Substitutions in a minibinder against MatP

The target is a bacterial MatP N-terminal domain-containing protein.

Target sequence: MTCNGKGVFLKVSNEDAQATAIYLLRAASRPAFWRDVPFDKKLEAVDSLNSMGRSPSELTEWINKYLTAEQINKLGTSIRQRRRRGYGVGKSITISDKAHRILKRLAEVDGCNLSEVIEKRLARAYKNTWDHK

Starting minibinder: DEEEEEEELELRKWIIAFLWEQLMELVNEFFAAEEASGADDEDDDELRDEIREAIKLFKRLMRANNEERARKYYKKLIRLMRKIHKKLEKRKKN

Predicted structure:
Amino acid sequence: MTCNGKGVFLKVSNEDAQATAIYLLRAASRPAFWRDVPFDKKLEAVDSLNSMGRSPSELTEWINKYLTAEQINKLGTSIRQRRRRGYGVGKSITISDKAHRILKRLAEVDGCNLSEVIEKRLARAYKNTWDHK
Amino acid sequence: DEEEEEEELELRKWIIAFLWEQLMELVNEFFAAEEASGADDEDDDELRDEIREAIKLFKRLMRANNEERARKYYKKLIRLMRKIHKKLEKRKKN
């Protein structure tokens, strides 16, 4: 979007949409976030944020309309850091080459990523550890 | 996820606190402008009545137990606050 005049643009992916929405709501709740924002623009932005759906396109539009370049960069850094720390699903484990090949093959068959293979195919076994007897 | 739904609900509740904060800023600006002018004229009376109405709308928003009613009051409140702000900005130029 060449019209925003900032030289910085952020496009929200489907993968990041929920984390981005939560980040924005949390950031917007802090008075310092709105420092130097004119009263009318501040109210317009909050009304829009509270009223929009959480689709990637709506989030992208809001971000590039209301955030400064500094805020956009900070948001991007925060999302990358959150992705690395994991939403509880991004933990790193060390597995054998054979285990990795098995998971990769199952992922190809299932049409999903490795984490989803583990979550789906081991779900019953996992549940049984809690529901046993 | 239920935890994410509860967090989103709590974050939406901050909207009410945000609106109150902004409304109080408008009230403070009104009293500052009224003190500077020293006059209790018809424009001051109208603006005072609008502020009183905004406070009533805020109270109705706080007590709304229906999302449709809450959204109605929320929209009316925002519209009125912008009107009050515009009038206060106009008076600063005089």
């Amino acid at each position: 979007m060449t019209c925003n005049g900032k030289g910085v643009f952020l496009k929200v992916s489907n993968e990041d949409a929920q984390a981005t929405a939560i980040y924005l709501l949390r950031a917007a709740s802090r008075p310092a976030f709105w420092r130097d924002v004119p009263f009318d623009k501040k109210l317009e932005a909050v009304d829009s944020l509270n009223s929009m759906g959480r689709s990637p396109s709506e989030l992208t539009e809001w971000i590039n309309k209301y955030l400064t370049a500094e805020q956009i960069n900070k948001l991007g850094t925060s999302i990358r850091q959150r992705r690395r720390r994991g939403y509880g699903v991004g933990k790193s484990i060390t597995i054998s080459d054979k285990a990795h090949r098995i998971l990769k093959r199952l992922a190809e068959v299932d049409g999903c990523n490795l984490s989803e293979v583990i979550e789906k195919r081991l779900a019953r076994a996992y549940k049984n550890t809690w529901d046993h007897k | 996820d239920e935890e994410e739904e509860e967090e989103e609900l709590e974050l939406r509740k901050w909207i009410i606190a945000f609106l109150w904060e902004q409304l109080m800023e408008l009230v403070n600006e009104f009293f500052a402008a009224e003190e500077a002018s020293g006059a209790d004229d018809e424009d001051d009376d109208e603006l005072r009545d609008e502020i009183r109405e905004a406070i009533k709308l805020f109270k109705r928003l706080m007590r709304a137990n229906n999302e449709e009613r809450a959204r109605k009051y929320y929209k009316k409140l925002i519209r009125l606050m912008r009107k009050i702000h515009k009038k206060l900005e106009k008076r600063k130029k005089n």

All structures here are models, so every effect on binding is a prediction and not a measurement.

Round 1. Phe18Leu + Lys75Met in the binder is predicted to weaken binding. Phe18, on helix 1, rests against target Leu43 and Val46, while Lys75, on helix 3, forms a salt bridge with target Asp47. Leucine offers less surface and methionine has no charge, so either could be responsible, but the variant has no reliable pose to inspect. The starting sequence remains our working design.

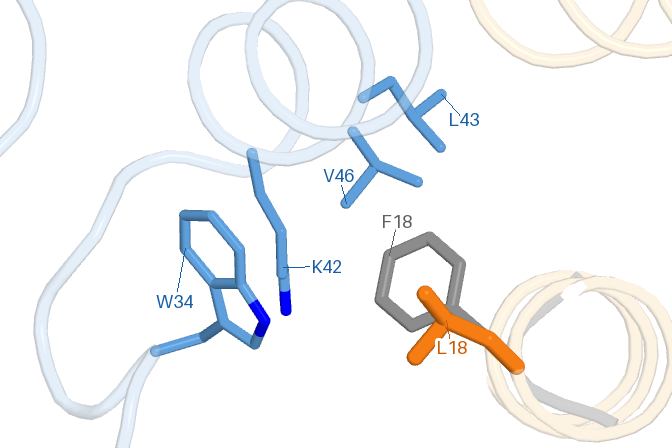
Phe18Leu overlaid on the earlier pose near target Trp34, Lys42, Leu43 and Val46, with the old side chain gray, the new one orange and target residues blue. These views use one predicted model apiece and draw its polar contacts as dashes; the text counts only contacts that most of the models share.

Round 2. Glu8Trp + Trp14Glu is computed to be favorable and becomes the working design. On helix 1, position 8 trades a salt bridge with target Arg54 for contact with that arginine and Leu25. Position 14 does the opposite, leaving target Ala28, Ser29 and Val46 to pair its new negative charge with Arg26. Binder Phe18 also reaches target Ser29. We cannot yet divide the credit between the substitutions.

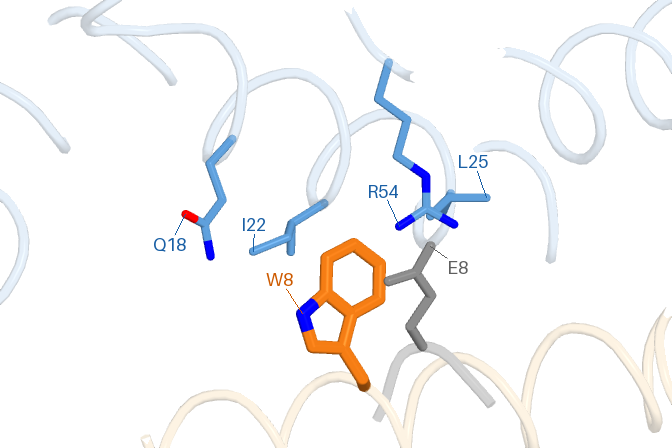
Glu8Trp beside target Gln18, Ile22, Leu25 and Arg54.

Round 3. Glu14Asp + Glu25Asn is predicted to destabilize the complex and is dropped. Binder Glu14 and Glu25 form salt bridges with target Arg26 and Lys42, respectively. The shorter Asp14 only grazes target Ser29, and neutral Asn25 finds no lasting partner. Lost reach and lost charge are both plausible causes.

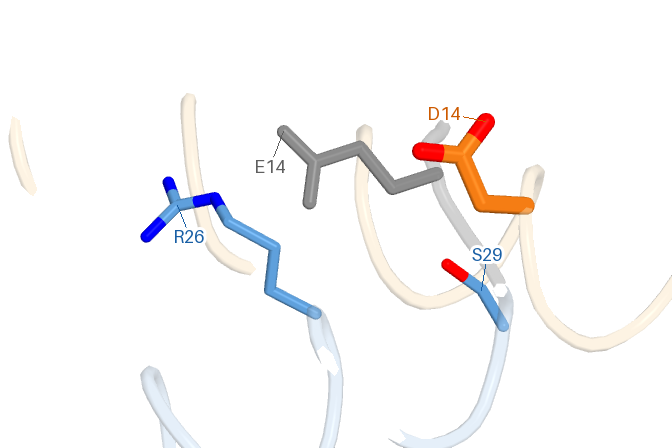
Glu14Asp with target Arg26 and Ser29.

Round 4. With Tyr74Leu + Arg82Glu, both on helix 3, binding is predicted to weaken, so neither is kept. Leucine preserves the tyrosine's contact with target Asn50. Binder Arg82, however, pairs with target Asp40 and Glu44 and leans on Leu43, whereas glutamate makes only faint contact. Placing a negative charge beside an acidic patch is the likelier problem.

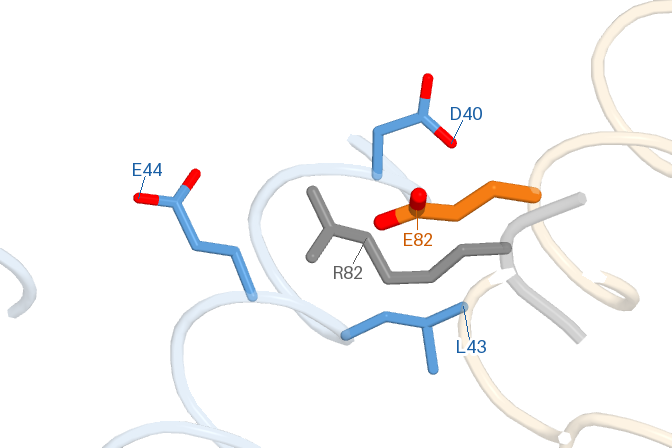
Arg82Glu near target Asp40, Leu43 and Glu44.

Round 5. Glu7Gly + Leu11Asn is computed to be unfavorable, and we set it aside. On helix 1, Glu7 touches target Ile22, and Leu11 lies across target Ile22, Leu25 and Arg26. Asparagine is a poor match for that largely nonpolar surface, and glycine tends to loosen helices. These remain guesses, since the variant's placement is uncertain.

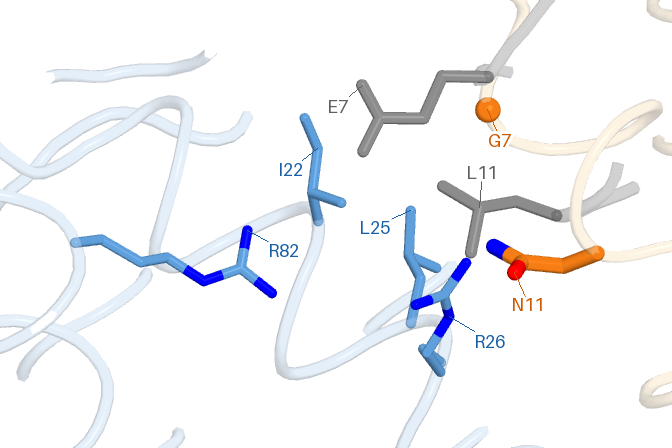
Leu11Asn and Glu7Gly with the target's Ile22, Leu25, Arg26 and Arg82.

Round 6. Glu7Trp + Phe18Ala is predicted to weaken binding greatly and is discarded. In the working design, binder Phe18 sits among target Ser29, Trp34, Lys42 and Val46, a space that alanine could hardly fill. That fits round 1, but tryptophan also adds bulk where binder Glu7 meets target Ile22, and no dependable pose helps us separate the effects.

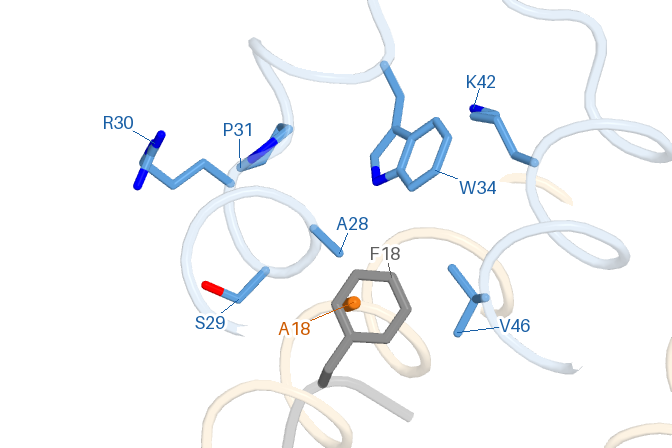
Phe18Ala amid target Ala28, Ser29, Arg30, Pro31, Trp34, Lys42 and Val46.

Round 7. Glu7Lys + Arg82Lys is predicted to be very harmful, so the working design stands. Lysine keeps the charge at binder position 82, though it may bridge target Asp40 and Glu44 less well than arginine's broad tip. At position 7, beside target Ile22, the charge reverses. As with the earlier Glu7 variants, the model cannot settle on a pose, and the contacts leave this large loss unexplained.

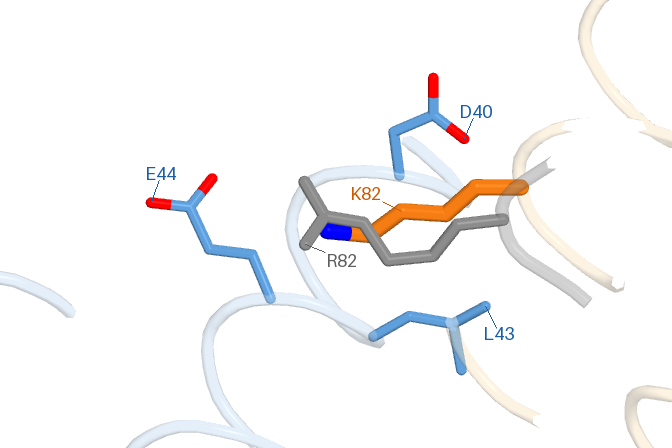
Arg82Lys near target Asp40, Leu43 and Glu44.

Round 8. Trp8Glu + Arg79Lys is predicted to be harmless, but brings no gain and is not adopted. Binder Glu8 gives up tryptophan's contact with target Leu25, regains the Arg54 salt bridge and hydrogen-bonds to Gln18. Position 79, on helix 3, has no steady partner either way. The bridge from binder Glu14 to target Arg26 also disappears, so round 2 may owe more to removing Trp14 than to that bridge or to Trp8.

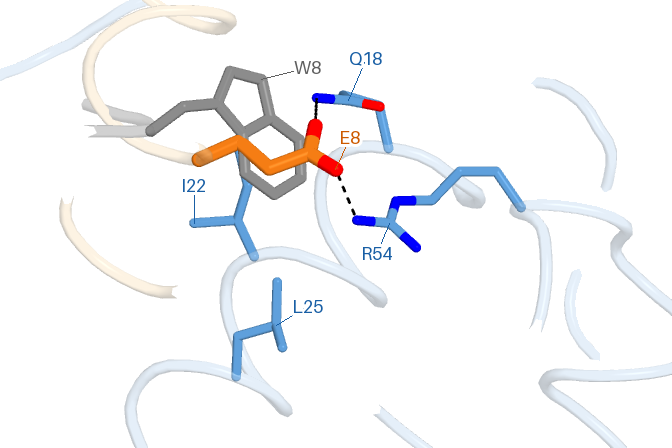
Trp8Glu beside target Gln18, Ile22, Leu25 and Arg54.

Round 9. Trp8Glu + Ile15Gln is predicted to strengthen binding greatly and gives us a new working design. Binder Ile15, on helix 1, simply touches target Leu25. Glutamine hydrogen-bonds to the Leu25 backbone and to Asn50 while fitting against Ala28 and Ser29. The pose shifts: binder Glu8 lies along target Ile22 and Leu25 and pairs with Arg54, binder Arg12 reaches target Leu25, and binder Leu19 meets target Phe39. Since Trp8Glu makes little difference in round 8, Gln15 probably drives the gain, its amide fixing the helix more precisely than a hydrocarbon can.

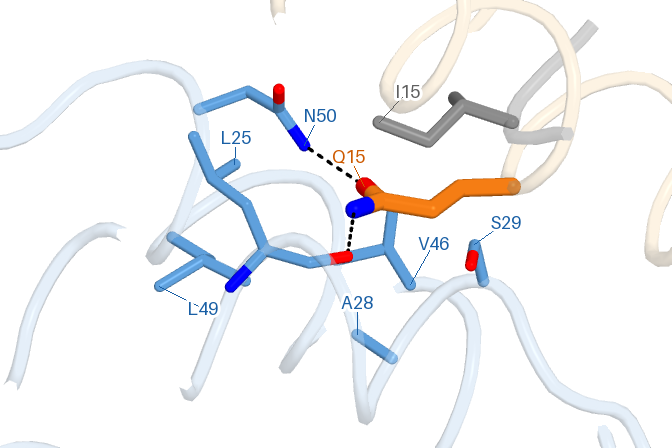
Ile15Gln, with the old binder overlaid on the new pose, among target Leu25, Ala28, Ser29, Val46, Leu49 and Asn50.

Round 10. Glu3Gln + Glu8Leu is computed to be strongly unfavorable and is dropped. Binder position 3 has no steady contact before or after, which directs suspicion to position 8. Leucine loses the salt bridge to target Arg54 and only skims Ile22 and Leu25. Tryptophan serves here in the earlier pose, so the need for glutamate may belong to the new one, where binder Arg12 brings a like charge close to target Arg54.

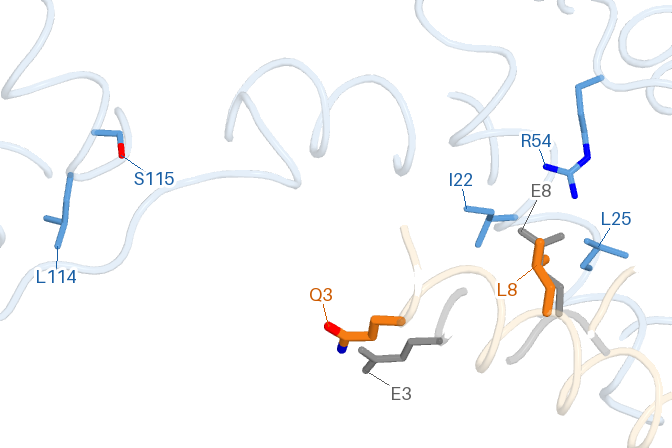
Glu8Leu and Glu3Gln with target Ile22, Leu25, Arg54, Leu114 and Ser115.

Round 11. Arg71His + Met81Leu, on helix 3, is computed to be neutral, and the working design stays. His71 loses arginine's hydrogen bond to the backbone of target Asn50, while Leu81 covers target Leu43 as methionine does. The hydrogen bond looks dispensable, and either nonpolar side chain seems adequate at 81.

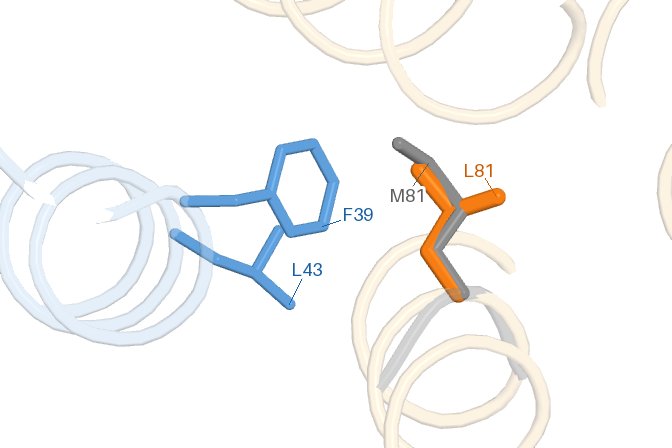
Met81Leu near target Phe39 and Leu43.

Round 12. Arg71His + Lys75Ser leaves predicted binding about the same and is not carried forward. This time His71 keeps the bond to the target Asn50 backbone, but the short Ser75 loses lysine's hydrogen bond to target Ser51. The pose shifts, drawing binder Glu8 off target Ile22 and Leu25 and restoring the bridge from binder Glu14 to target Arg26. These exchanges may offset one another.

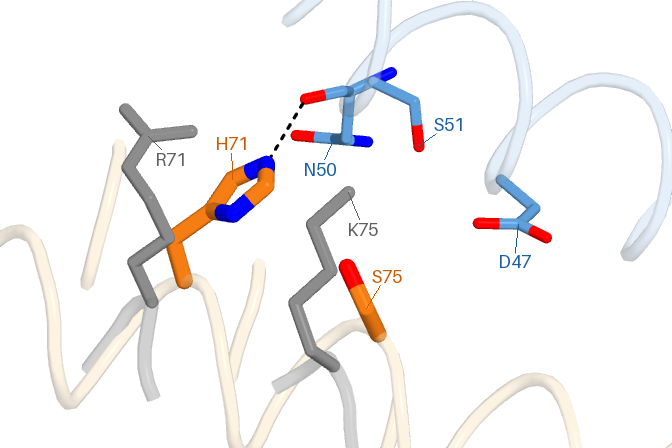
Arg71His and Lys75Ser with target Asp47, Asn50 and Ser51.

Round 13. Ile16Arg + Arg82Ala is predicted to be harmful and is discarded. Binder Ile16, on helix 1, only brushes target Val46, and arginine there finds no partner. Binder Arg82 pairs with target Asp47 in the working design; alanine forfeits that salt bridge, and the pose moves. Position 82 is the clearer suspect, although Arg16 could disturb the binder itself.

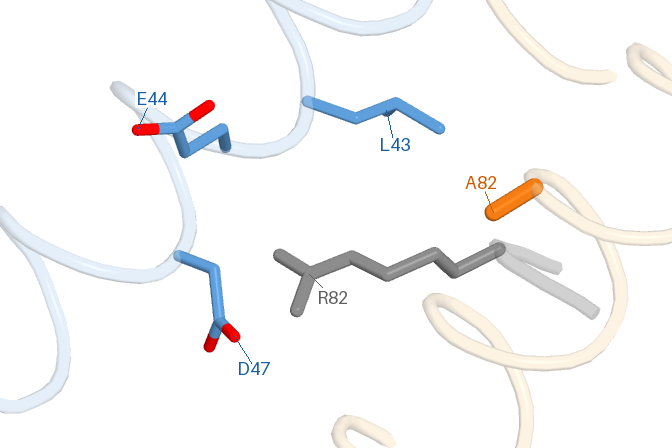
Arg82Ala near target Leu43, Glu44 and Asp47.

Round 14. Arg71His + Arg82Ala is also predicted to destabilize the complex, so we keep the working design. Binder His71 loses the bond to the target Asn50 backbone, while Ala82 loses target Asp47 and scarcely reaches Leu43. The pose again shifts. Because His71 is tolerated in rounds 11 and 12, the cost most likely comes from truncating Arg82.

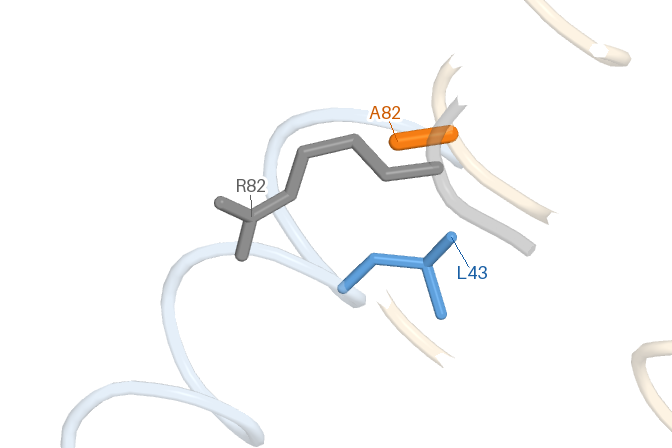
Arg82Ala beside target Leu43, with the old binder overlaid on the new pose.

Round 15. For Glu3Gly + Leu26Ala, the prediction is essentially no change, and neither is adopted. Both positions lie on helix 1 and have no steady contact with the target before or after. This tolerance at position 3 supports blaming Leu8 in round 10.

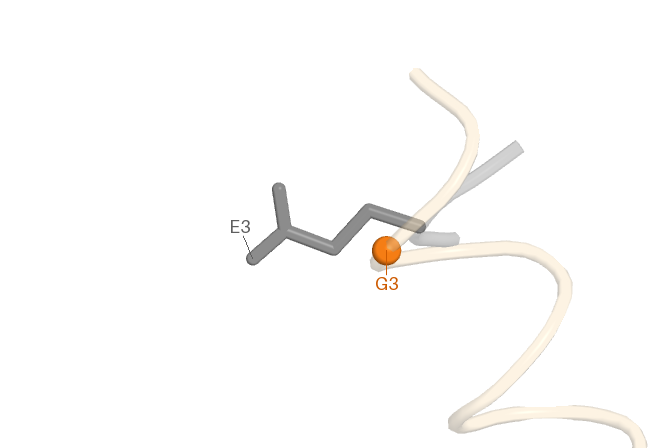
Glu3Gly, with the old binder overlaid on the new pose and no target residue close enough to draw.

Round 16. Glu14Gln + Arg82Tyr is predicted to be harmless, without displacing the working design. Binder position 14 only grazes target Ser29 with either side chain, so its charge appears unnecessary in this pose. Tyr82 gives up the salt bridge to target Asp47, but lies against Leu43 and Glu44 and hydrogen-bonds to the Glu44 backbone. A long side chain with a polar tip can apparently stand in for arginine.

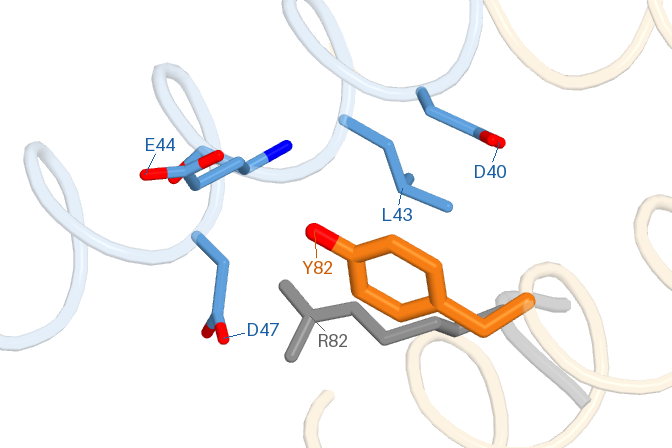
Arg82Tyr with target Asp40, Leu43, Glu44 and Asp47.

Round 17. Leu19Tyr + Arg82Phe is predicted to destabilize the complex severely and is dropped. Binder Leu19 nestles among target Phe39, Lys42, Leu43 and Val46. Tyrosine, perhaps too large for that space, instead hydrogen-bonds to target Asn50 in a shifted pose. Binder Phe82 touches target Asp40 and Leu43 but cannot replace the salt bridge. Both substitutions may contribute.

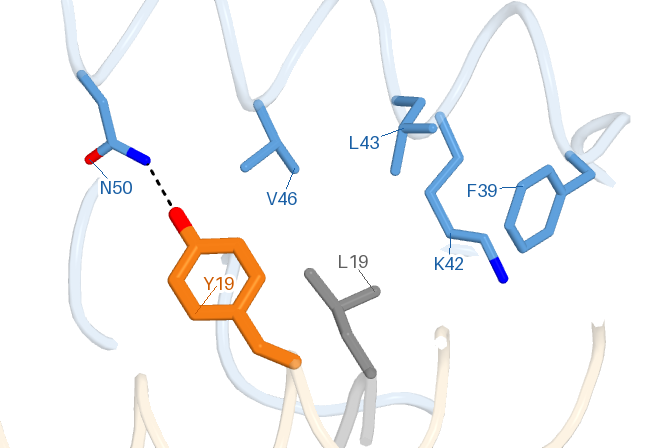
Leu19Tyr among target Phe39, Lys42, Leu43, Val46 and Asn50.

Round 18. Asp1Glu + Arg82Phe is computed to be unfavorable and is not kept. The binder's first residue makes no lasting contact, so the loss probably comes from Phe82, which again trades target Asp47 for Asp40 and Leu43. As the pose moves, binder Glu8 also loses target Arg54. Comparison with round 16 suggests that tyrosine's hydroxyl matters, and the larger loss in round 17 suggests that Tyr19 carries its own cost.

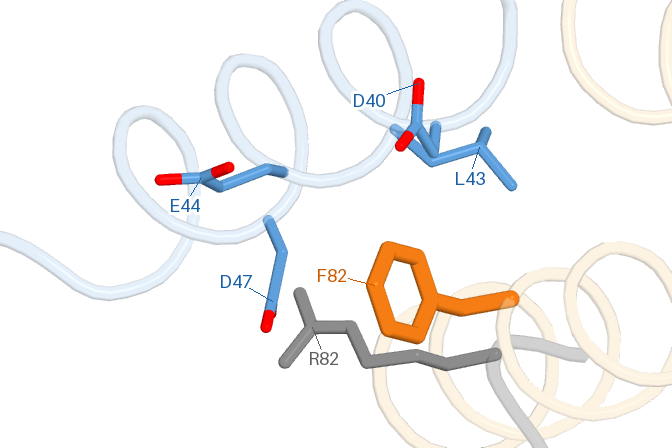
Arg82Phe with target Asp40, Leu43, Glu44 and Asp47.

Round 19. Gln15Leu + Lys75Ser is predicted to weaken binding and is set aside. Binder Leu15 cannot make glutamine's hydrogen bonds to target Leu25 and Asn50, and the pose shifts. Binder Ser75 hydrogen-bonds to target Asp47, whereas lysine engages Ser51. Since Ser75 is tolerated in round 12, losing the amide at 15 is the likelier cause.

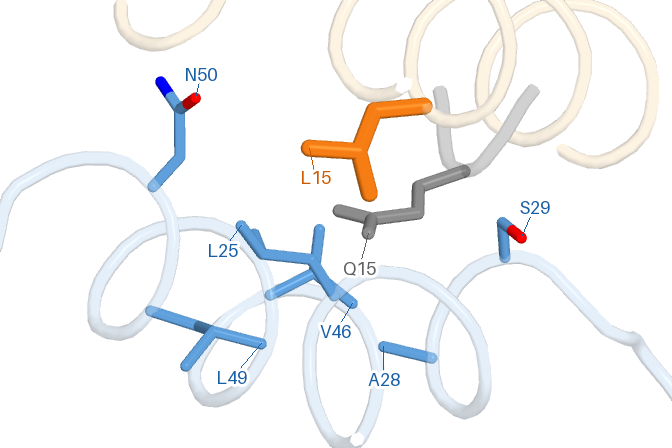
Gln15Leu among target Leu25, Ala28, Ser29, Val46, Leu49 and Asn50.

The best design overall comes from round 9. With Glu8 restored, it differs from the start only by Trp14Glu + Ile15Gln. It has a confidently modeled interface and is predicted to bind far more strongly.

Final minibinder: DEEEEEEELELRKEQIAFLWEQLMELVNEFFAAEEASGADDEDDDELRDEIREAIKLFKRLMRANNEERARKYYKKLIRLMRKIHKKLEKRKKN

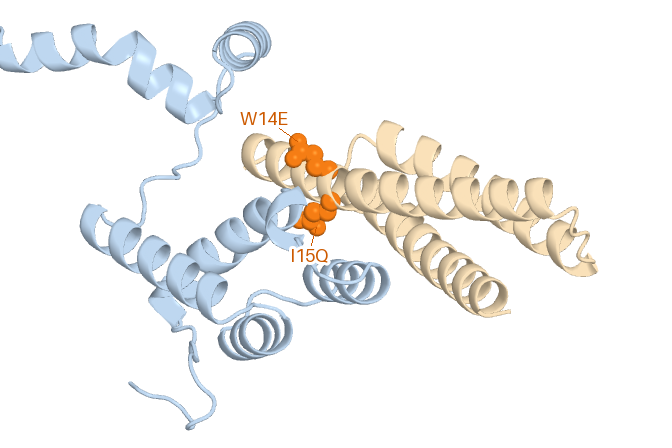
The final complex, with the target pale blue, the binder pale orange and the side chains that differ from the start as orange spheres.

What does this target want? On binder helix 1, the predictions favor glutamine at 15, bonding to the target's Leu25 backbone and Asn50, and glutamate at 8, pairing with target Arg54. Around these they favor nonpolar contacts: Leu11 against target Leu25 and Arg26, Phe18 against Pro31, Trp34 and Lys42, and Leu19 among Phe39, Lys42, Leu43 and Val46. Those binder positions change only alongside others, so their individual weights are less certain.

On helix 3, binder Ile78 and Met81 cover target Leu43, and Tyr74 engages target Val46 and Asn50. At binder position 82, facing the target's acidic patch, the predictions favor arginine or tyrosine. Positions 3, 26, 71 and 75 tolerate some change, as does 14 between glutamate and glutamine.

The predictions argue against leucine at binder positions 8 and 15, a smaller side chain at 18, tyrosine at 19, and alanine, phenylalanine, glutamate or possibly lysine at 82. They also suggest caution about replacing Glu7 or returning tryptophan to 14.